Interviewer: The target is a DUF4224 domain-containing protein: MSNETPGALTFQDLQQITGYQRRSDVEKALISQGVRMFRGRCGPWTTLVLINHAGGIRAPNTERYDSDIL

The starting binder is an antibody Fv: VH: EVQLVQSGAEVKKPGESLKISCKGSGYTFTNHLIGWVRQMPGKGLEWMGDIYPNNDLKTYSEKFKVQVTISADKSISTAYLQWSSLKASDTAMYYCARGAPGRNLLNFRLLAYWGQGTLVTVSS VL: DIVMTQTPLSLSVTPGQPASISCRSSQSLVNIFGITNLHWYLQKPGQSPQLLIYKVSNRASGVPDRFSGSGSGTDFTLKISRVEAEDVGVYYCSQSLKVPVTFGQGTKVEIK

Backbone model:
Amino acid sequence: MSNETPGALTFQDLQQITGYQRRSDVEKALISQGVRMFRGRCGPWTTLVLINHAGGIRAPNTERYDSDIL
Amino acid sequence: EVQLVQSGAEVKKPGESLKISCKGSGYTFTNHLIGWVRQMPGKGLEWMGDIYPNNDLKTYSEKFKVQVTISADKSISTAYLQWSSLKASDTAMYYCARGAPGRNLLNFRLLAYWGQGTLVTVSS
Amino acid sequence: DIVMTQTPLSLSVTPGQPASISCRSSQSLVNIFGITNLHWYLQKPGQSPQLLIYKVSNRASGVPDRFSGSGSGTDFTLKISRVEAEDVGVYYCSQSLKVPVTFGQGTKVEIK
């Protein structure tokens, strides 16, 4: 909602990242990826910290998500 | 090892329907996007769209949105590309490709693994 | 749509000599996390494309260190320090920042 929350990702940011347009589709993508979200009037939103947490909390973050490519 | 195995080459006439397949193995099928890429004879690569099999989320390039249907059957780890009425201009090689890790929103559509391709020839 | 433009479109190289391919995007490929979503694929004759370089400069598994990528924002380069016969094929740059995923026109690399 406020444009002054550091590290926050708006619904529009999440549409761009996931490539999905509908609120429910973006939410499904976040749930499937284990990303915690907040459900606001303007759509779901999350933070960079929560995305990184979902992406690899057991190993060094960069190495873990990059290793899935190989 | 990650593998994407596509169905065999097809020779069709205009107006016929067609459904080609891409079977994924060596990974958790539902955790990754499967995308489709067209390569017309002698031309470059065109992304057509993808599917996230976990919850049947689909995205299409606007160019292909009304021309094809993308689907998946997660019980057999298989994605599909389907035409209801083929045209001669659909003659091309079609690749499936697996997106980057399903647990990483940062590389969602990086096409890390590719199938062998399915040649579709449509001639009158 | 983000337009990806490659130069040159064709390149003929003496074996053992360097090669350089340029890719430019119509807009920045940096996402809100500071990650640049520019990748390179190689399609060898008669084969499927294969991932070569991801996120500008990271080599995919099994890719020799004679391949390197660099660049930032909208301007990117793939270099082959010493071209070998097995390096022939068509090289594509690609962006994964925005839907639709788009590719450059391709650069055909041949041995002369």
């Amino acid at each position: 909602m406020s444009n002054e929350t550091p590290g926050a990702l708006t619904f529009q940011d999440l549409q761009q990242i996931t490539g999905y347009q509908r609120r429910s589709d973006v939410e499904k993508a976040l749930i499937s990826q284990g990303v915690r979200m907040f459900r606001g009037r303007c759509g779901p939103w999350t933070t960079l910290v929560l995305i990184n947490h979902a992406g690899g909390i057991r190993a060094p973050n960069t190495e873990r998500y990059d290793s899935d490519i190989l | 090892e990650v593998q994407l195995v596509q169905s065999g080459a097809e020779v069709k006439k205009p107006g016929e329907s067609l459904k080609i397949s891409c079977k994924g193995s060596g990974y958790t099928f539902t955790n990754h996007l499967i995308g489709w890429v067209r390569q017309m004879p002698g031309k470059g690569l065109e992304w057509m769209g993808d599917i996230y099999p976990n919850n049947d989320l689909k995205t299409y390039s606007e160019k292909f949105k009304v021309q094809v249907t993308i689907s998946a059957d997660k019980s057999i780890s298989t994605a599909y590309l389907q035409w209801s009425s083929l045209k001669a201009s659909d003659t091309a090689m079609y690749y499936c490709a697996r997106g980057a890790p399903g647990r990483n929103l940062l590389n969602f559509r990086l096409l890390a693994y590719w199938g062998q391709g399915t040649l579709v020839t449509v001639s009158s | 749509d983000i337009v990806m433009t490659q130069t040159p479109l064709s390149l003929s190289v003496t074996p053992g000599q360097p090669a350089s391919i340029s890719c430019r995007s119509s807009q920045s490929l940096v996402n809100i996390f500071g990650i640049t979503n520019l990748h390179w694929y190689l399609q060898k004759p008669g084969q499927s494309p294969q991932l070569l370089i991801y996120k500008v400069s990271n080599r995919a598994s099994g890719v020799p260190d004679r391949f390197s990528g660099s660049g930032s924002g909208t301007d990117f380069t793939l270099k082959i320090s010493r071209v070998e016969a097995e390096d022939v094929g068509v090289y594509y740059c690609s962006q994964s920042l925005k839907v639709p995923v788009t590719f450059g026109q391709g650069t055909k690399v041949e041995i002369k």

Where do they meet?

Designer: The site spans target helices bearing Ile17, Thr18, Lys28, Ser32, Gln33, Leu48 and Ile69, with loop residues such as Tyr20 and Tyr65. H: and L: mark the binder's heavy and light chains, each numbered sequentially. All structures and outcomes here are computed, not measured. Each variant is compared with its parent, the best design so far.

Interviewer: What happens with H:p.Leu57Gly + L:p.Ser61Gly?

Designer: It ranks worse. H:Leu57, in CDR-H2, rests against target Tyr20, Asp25, Lys28 and Ala29, while L:Ser61 only grazes target Leu70. Losing the leucine's packing is the likelier cause, but the variant has no reliable pose.

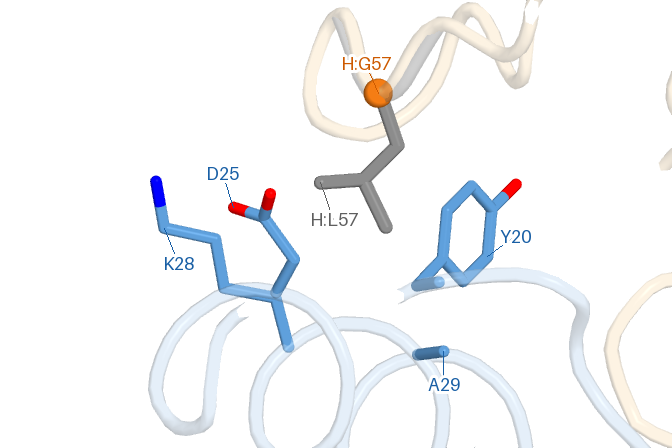
H:p.Leu57Gly overlaid on the parent's pose, with the old side chain gray, the new residue orange and target Tyr20, Asp25, Lys28 and Ala29 blue. These views use one predicted model apiece and draw its polar contacts as dashes; some don't hold up in repeat predictions, and the text doesn't count them.

Interviewer: And H:p.Tyr52Asn + H:p.Arg109Leu?

Designer: This underperforms in silico. H:Tyr52 touches target Ser32 and hydrogen-bonds to Gln33, and H:Arg109, in CDR-H3, bonds to the target Thr18 backbone. The new pose is uncertain, but asparagine may fall short, and leucine's side chain cannot hydrogen-bond.

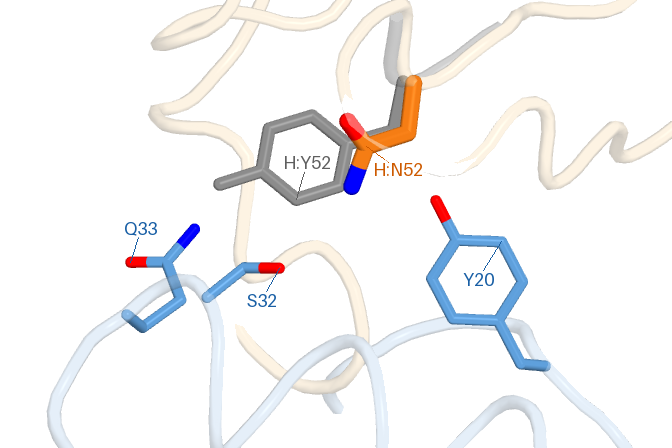
H:p.Tyr52Asn overlaid on the parent's pose, beside target Tyr20, Ser32 and Gln33.

Interviewer: What about H:p.Arg109Tyr + L:p.Lys98Ala?

Designer: The pair is expected to hurt. It replaces the arginine that bonds to target Thr18 and the CDR-L3 lysine lying against target Gln16. No dependable pose emerges to show which matters.

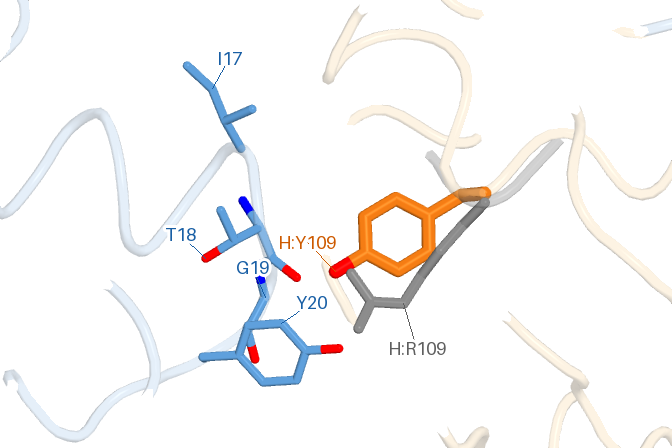
H:p.Arg109Tyr overlaid on the parent's pose, beside target Ile17 through Tyr20.

Interviewer: How does H:p.Asn55Gln + L:p.Lys98Ala fare?

Designer: It is predicted to be neutral, so the parent stays. H:Gln55 still touches target Lys28 but loses the asparagine's hydrogen bonds to that residue's backbone and to Ser32. L:Ala98 gives up target Gln16. That tolerance suggests the arginine substitution caused the previous decline.

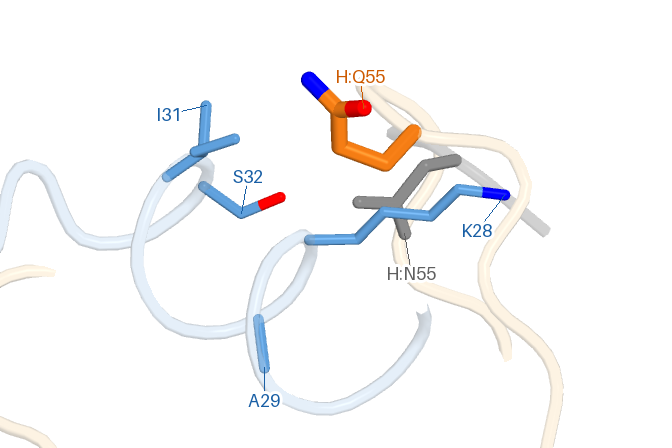
H:p.Asn55Gln beside target Lys28, Ala29 and Ser32.

Interviewer: And H:p.Leu106Thr + L:p.Ser61Val?

Designer: It ranks about the same and is not kept. H:Leu106's contact with target Tyr65 disappears, as does L:Ser61's faint one with Leu70. H:Leu105 gains target Ile17, which may compensate.

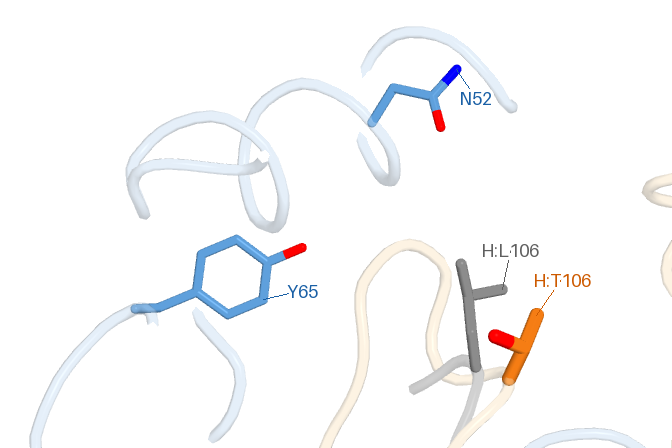
H:p.Leu106Thr with target Asn52 and Tyr65.

Interviewer: What does H:p.Tyr52Thr + L:p.Phe33Leu do?

Designer: It outperforms in silico and becomes the parent. H:Thr52 keeps target Ser32 but loses the Gln33 bond. In CDR-L1, L:Phe33 lies against target Leu9, Ile17 and Leu48, whereas leucine only brushes Leu9 and Leu48. Other bonds to target Ser32 and Gln33 go too, but H:Thr59 now touches and hydrogen-bonds to target Tyr20, and H:Phe108 reaches Gln33. Smaller side chains may let their neighbours settle, though neither substitution is isolated.

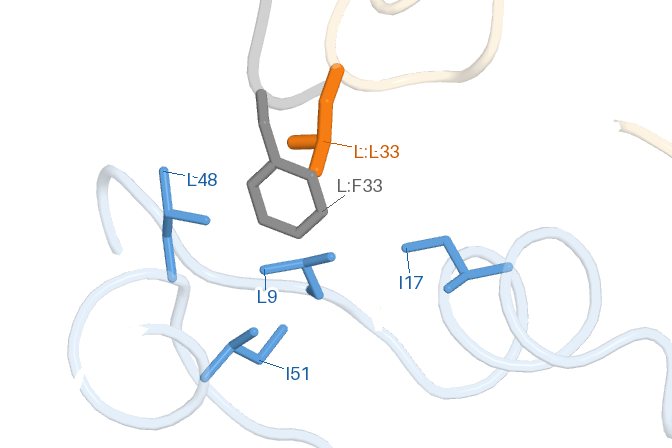
L:p.Phe33Leu among target Leu9, Ile17, Leu48 and Ile51.

Interviewer: How about H:p.Asp50Val + H:p.Thr52Tyr?

Designer: It ranks far worse, with no trustworthy pose. H:Asp50 skims target Tyr20, and H:Thr52 meets Ser32. Tyrosine may crowd this arrangement, or valine may remove a polar group that supports CDR-H2.

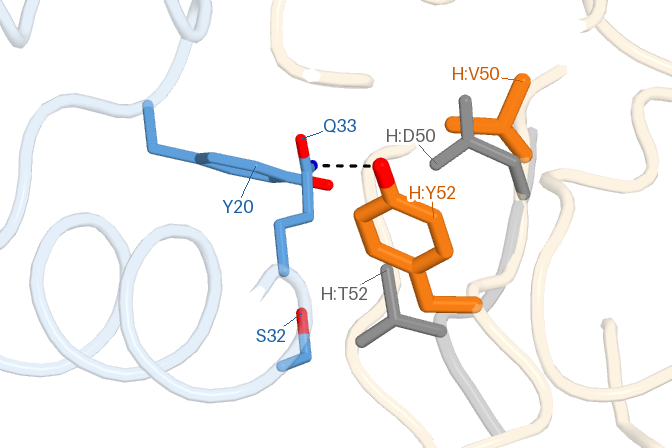
H:p.Asp50Val + H:p.Thr52Tyr near target Tyr20, Ser32 and Gln33.

Interviewer: And H:p.Asn55Asp + L:p.Ile32Phe?

Designer: Predicted affinity decreases sharply. H:Asn55 bonds to the target Lys28 backbone, and L:Ile32 sits against target Asp13 and Ile17. Aspartate lacks the amide's hydrogen-bond donor and phenylalanine is bulkier, but without a reliable pose both explanations are tentative.

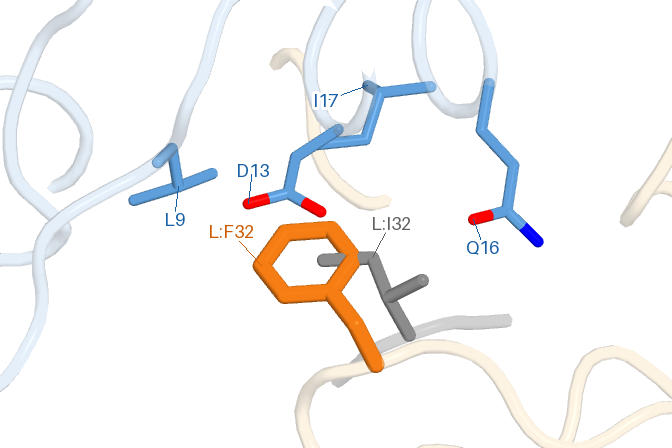
L:p.Ile32Phe with target Leu9, Asp13, Gln16 and Ile17.

Interviewer: What of H:p.Arg103Ser + H:p.Arg109Thr?

Designer: It is predicted to be strongly deleterious. H:Arg103 leans on target Gln33, while H:Arg109 bonds to target Tyr20 and the Thr18 backbone. The variant cannot be placed confidently, but such short side chains probably lack the reach.

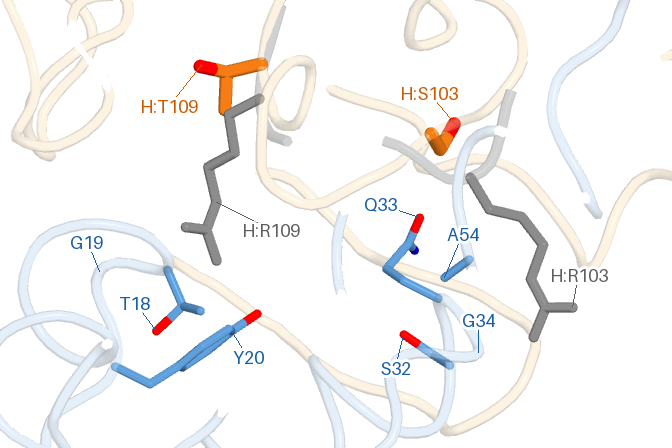
H:p.Arg103Ser + H:p.Arg109Thr near target Thr18, Tyr20 and Gln33.

Interviewer: And H:p.Ala112Val + L:p.Leu33Asn?

Designer: This ranks better, and both substitutions carry forward. The pose shifts, with H:Val112 meeting target Leu70 in place of alanine's contact with Ile69. L:Asn33 trades marginal hydrophobic contacts for a hydrogen bond to target Asn52, a natural partner for an amide. L:Ile32 now covers target Leu9 and Leu48, and H:Asn55 regains its Ser32 bond. These gains apparently outweigh H:Thr52 leaving target Ser32 and H:Thr59 leaving Tyr20.

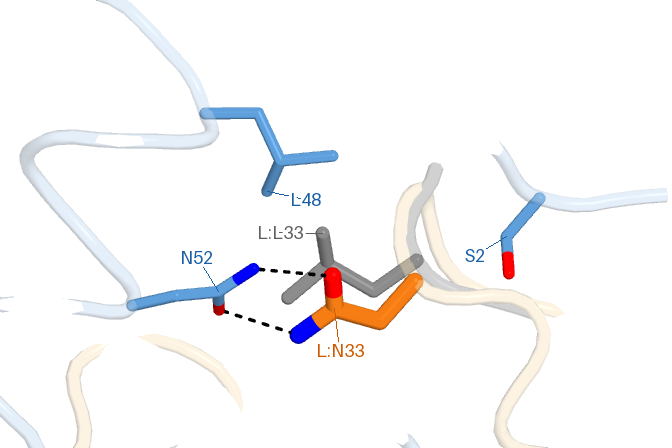
L:p.Leu33Asn near target Leu48 and Asn52, with the old binder overlaid on the new pose.

Interviewer: What does H:p.Gly102Ala do?

Designer: Predicted affinity increases, making this the parent. Either residue only grazes target Gln33, but H:Pro101 gains target Leu70 and H:Arg103 gains Gly55, while H:Asn104 loses its backbone bond to Gln33. Alanine restricts backbone freedom, so it may help by shaping CDR-H3.

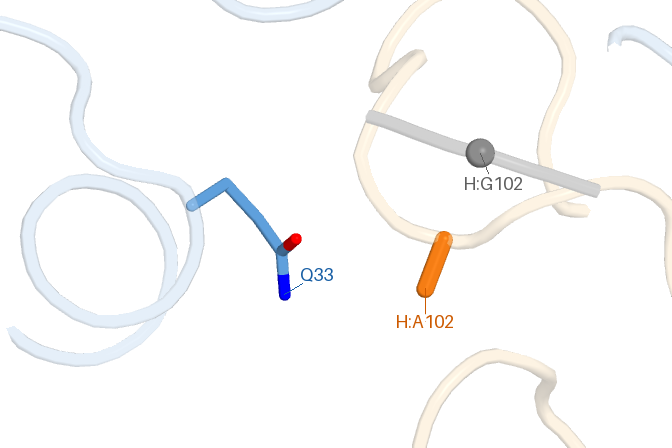
H:p.Gly102Ala beside target Gln33, with the old binder overlaid on the new pose.

Interviewer: And H:p.Leu106Val?

Designer: It underperforms in silico. H:Leu106 now nestles against target Ile17 and Ile51, whereas the shorter valine scarcely reaches Ile17. H:Pro101 also loses target Leu70. Threonine is tolerated in the starting pose, where this position faces target Tyr65, so the need for length seems to depend on the pose.

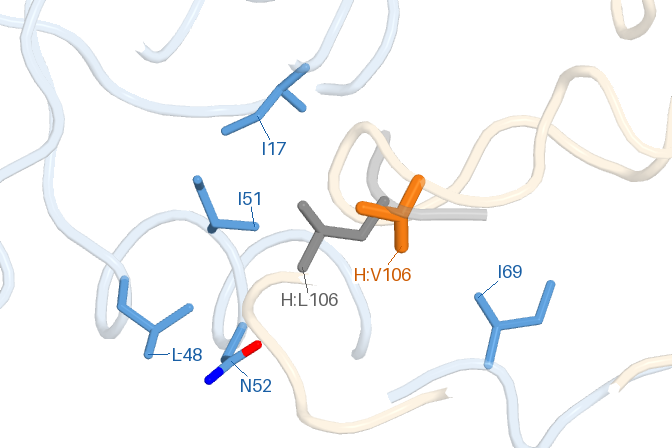
H:p.Leu106Val among target Ile17, Leu48 and Ile51.

Interviewer: How does L:p.Asn33Leu fare?

Designer: It ranks far worse. Asparagine touches target Leu48 and bonds to Asn52, while leucine only brushes them. The pose shifts, and despite new contacts elsewhere, H:Arg103 loses target Gly55 and its backbone bond to Gln33. This single reversal shows that L:Asn33 matters in this parent, probably by anchoring the pose.

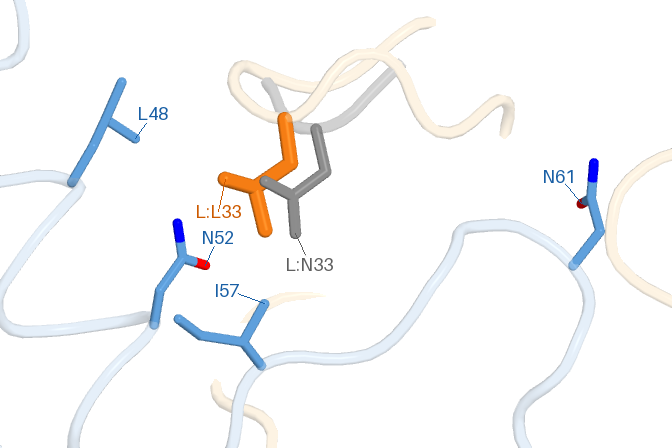
L:p.Asn33Leu with target Leu48, Asn52 and Ile57.

Interviewer: What about H:p.Pro101Asn + H:p.Ala102Val?

Designer: That is expected to hurt. H:Pro101 spans target Asp68, Ile69 and Leu70, but asparagine keeps only Asp68. H:Val102 presses on target Gln33 and H:Leu105 gains packing, while H:Arg103 loses target Gly55. Losing proline's ring may be the cost, though valine could also distort the loop.

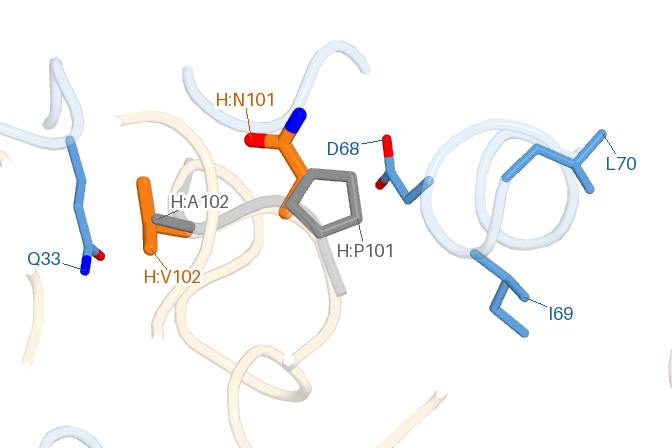
H:p.Pro101Asn + H:p.Ala102Val with target Gln33, Asp68, Ile69 and Leu70.

Interviewer: And H:p.Pro101Arg + L:p.Asn33Leu?

Designer: Predicted affinity decreases steeply. H:Arg101 keeps proline's partners, adding a salt bridge to target Asp68 and a backbone bond to Ile69. However, the pose shifts, and L:Leu33 lies against target Leu9 and Ile17 without the Asn52 bond. That leucine alone ranks far worse, so arginine fails to rescue it, and its own effect is unclear.

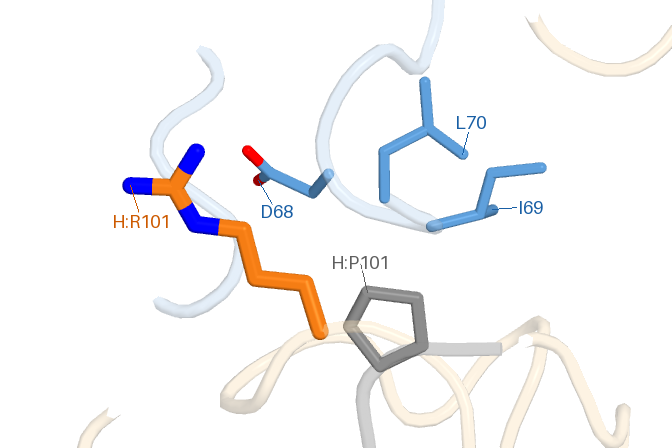
H:p.Pro101Arg beside target Asp68, Ile69 and Leu70.

Interviewer: What happens with H:p.Leu57His + L:p.Gly34Leu?

Designer: It underperforms badly in silico, yielding no dependable pose. Polar histidine may fit poorly where leucine meets target Tyr20, Asp25, Lys28 and Ala29. L:Gly34 has no consistent target contact, but a side chain there could disturb neighbouring L:Asn33.

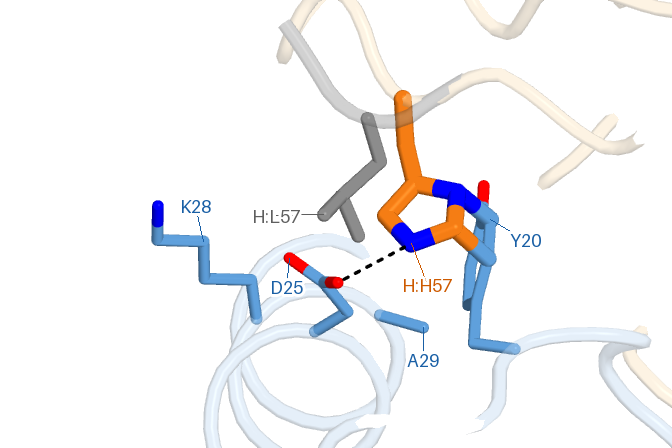
H:p.Leu57His with target Tyr20, Asp25, Lys28 and Ala29.

Interviewer: And L:p.Leu97Thr?

Designer: It ranks far worse. Both residues, in CDR-L3, only skim target Gln16. H:Arg103 loses target Gly55, yet hydrogen bonds appear to target Tyr20 and Gln33, and L:Lys55 forms a salt bridge with target Asp68. The contacts do not explain so large a drop.

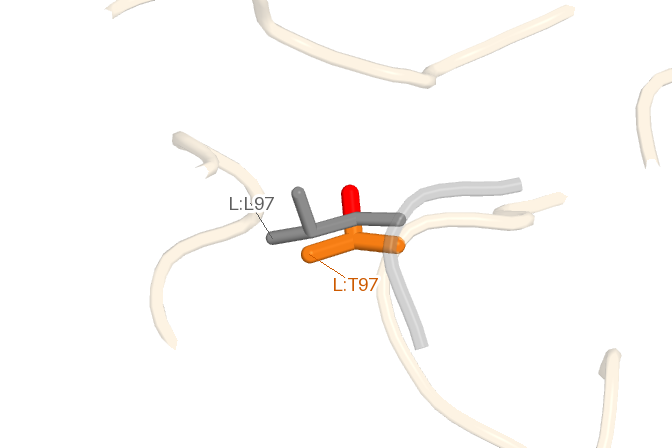
L:p.Leu97Thr, with no target residue close enough to draw.

Interviewer: Which design ranks best overall?

Designer: The one carrying H:p.Tyr52Thr + H:p.Gly102Ala + H:p.Ala112Val + L:p.Phe33Asn. It ranks far better than the start, with moderate confidence in its predicted interface.

Its sequence is: VH: EVQLVQSGAEVKKPGESLKISCKGSGYTFTNHLIGWVRQMPGKGLEWMGDITPNNDLKTYSEKFKVQVTISADKSISTAYLQWSSLKASDTAMYYCARGAPARNLLNFRLLVYWGQGTLVTVSS VL: DIVMTQTPLSLSVTPGQPASISCRSSQSLVNINGITNLHWYLQKPGQSPQLLIYKVSNRASGVPDRFSGSGSGTDFTLKISRVEAEDVGVYYCSQSLKVPVTFGQGTKVEIK

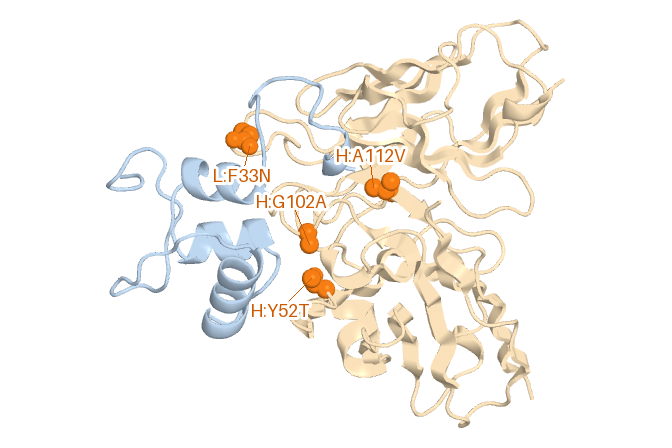
The final complex, with the target pale blue, the binder pale orange and side chains that differ from the start as orange spheres.

Interviewer: What does this target want from a binder?

Designer: Judging by single substitutions, the predictions favor the amide of L:Asn33 facing target Asn52, the hydrophobic reach of H:Leu106 toward target Ile17 and Ile51, alanine over glycine at H:102, and leucine over threonine at L:97.

Less certainly, from paired substitutions, they favor nonpolar H:Leu57 beside target Tyr20 and Ala29, long, hydrogen-bonding H:Arg109 at the target Thr18 backbone, compact H:Pro101 and H:Val112 around target Leu70, aliphatic L:Ile32 against target Leu9 and Leu48, and a small threonine at H:52.

They disfavor shortening the main packing side chains, replacing H:Arg109 or returning leucine to L:33. An added salt bridge or hydrogen bond is not enough to raise predicted affinity when the contacts around it rearrange.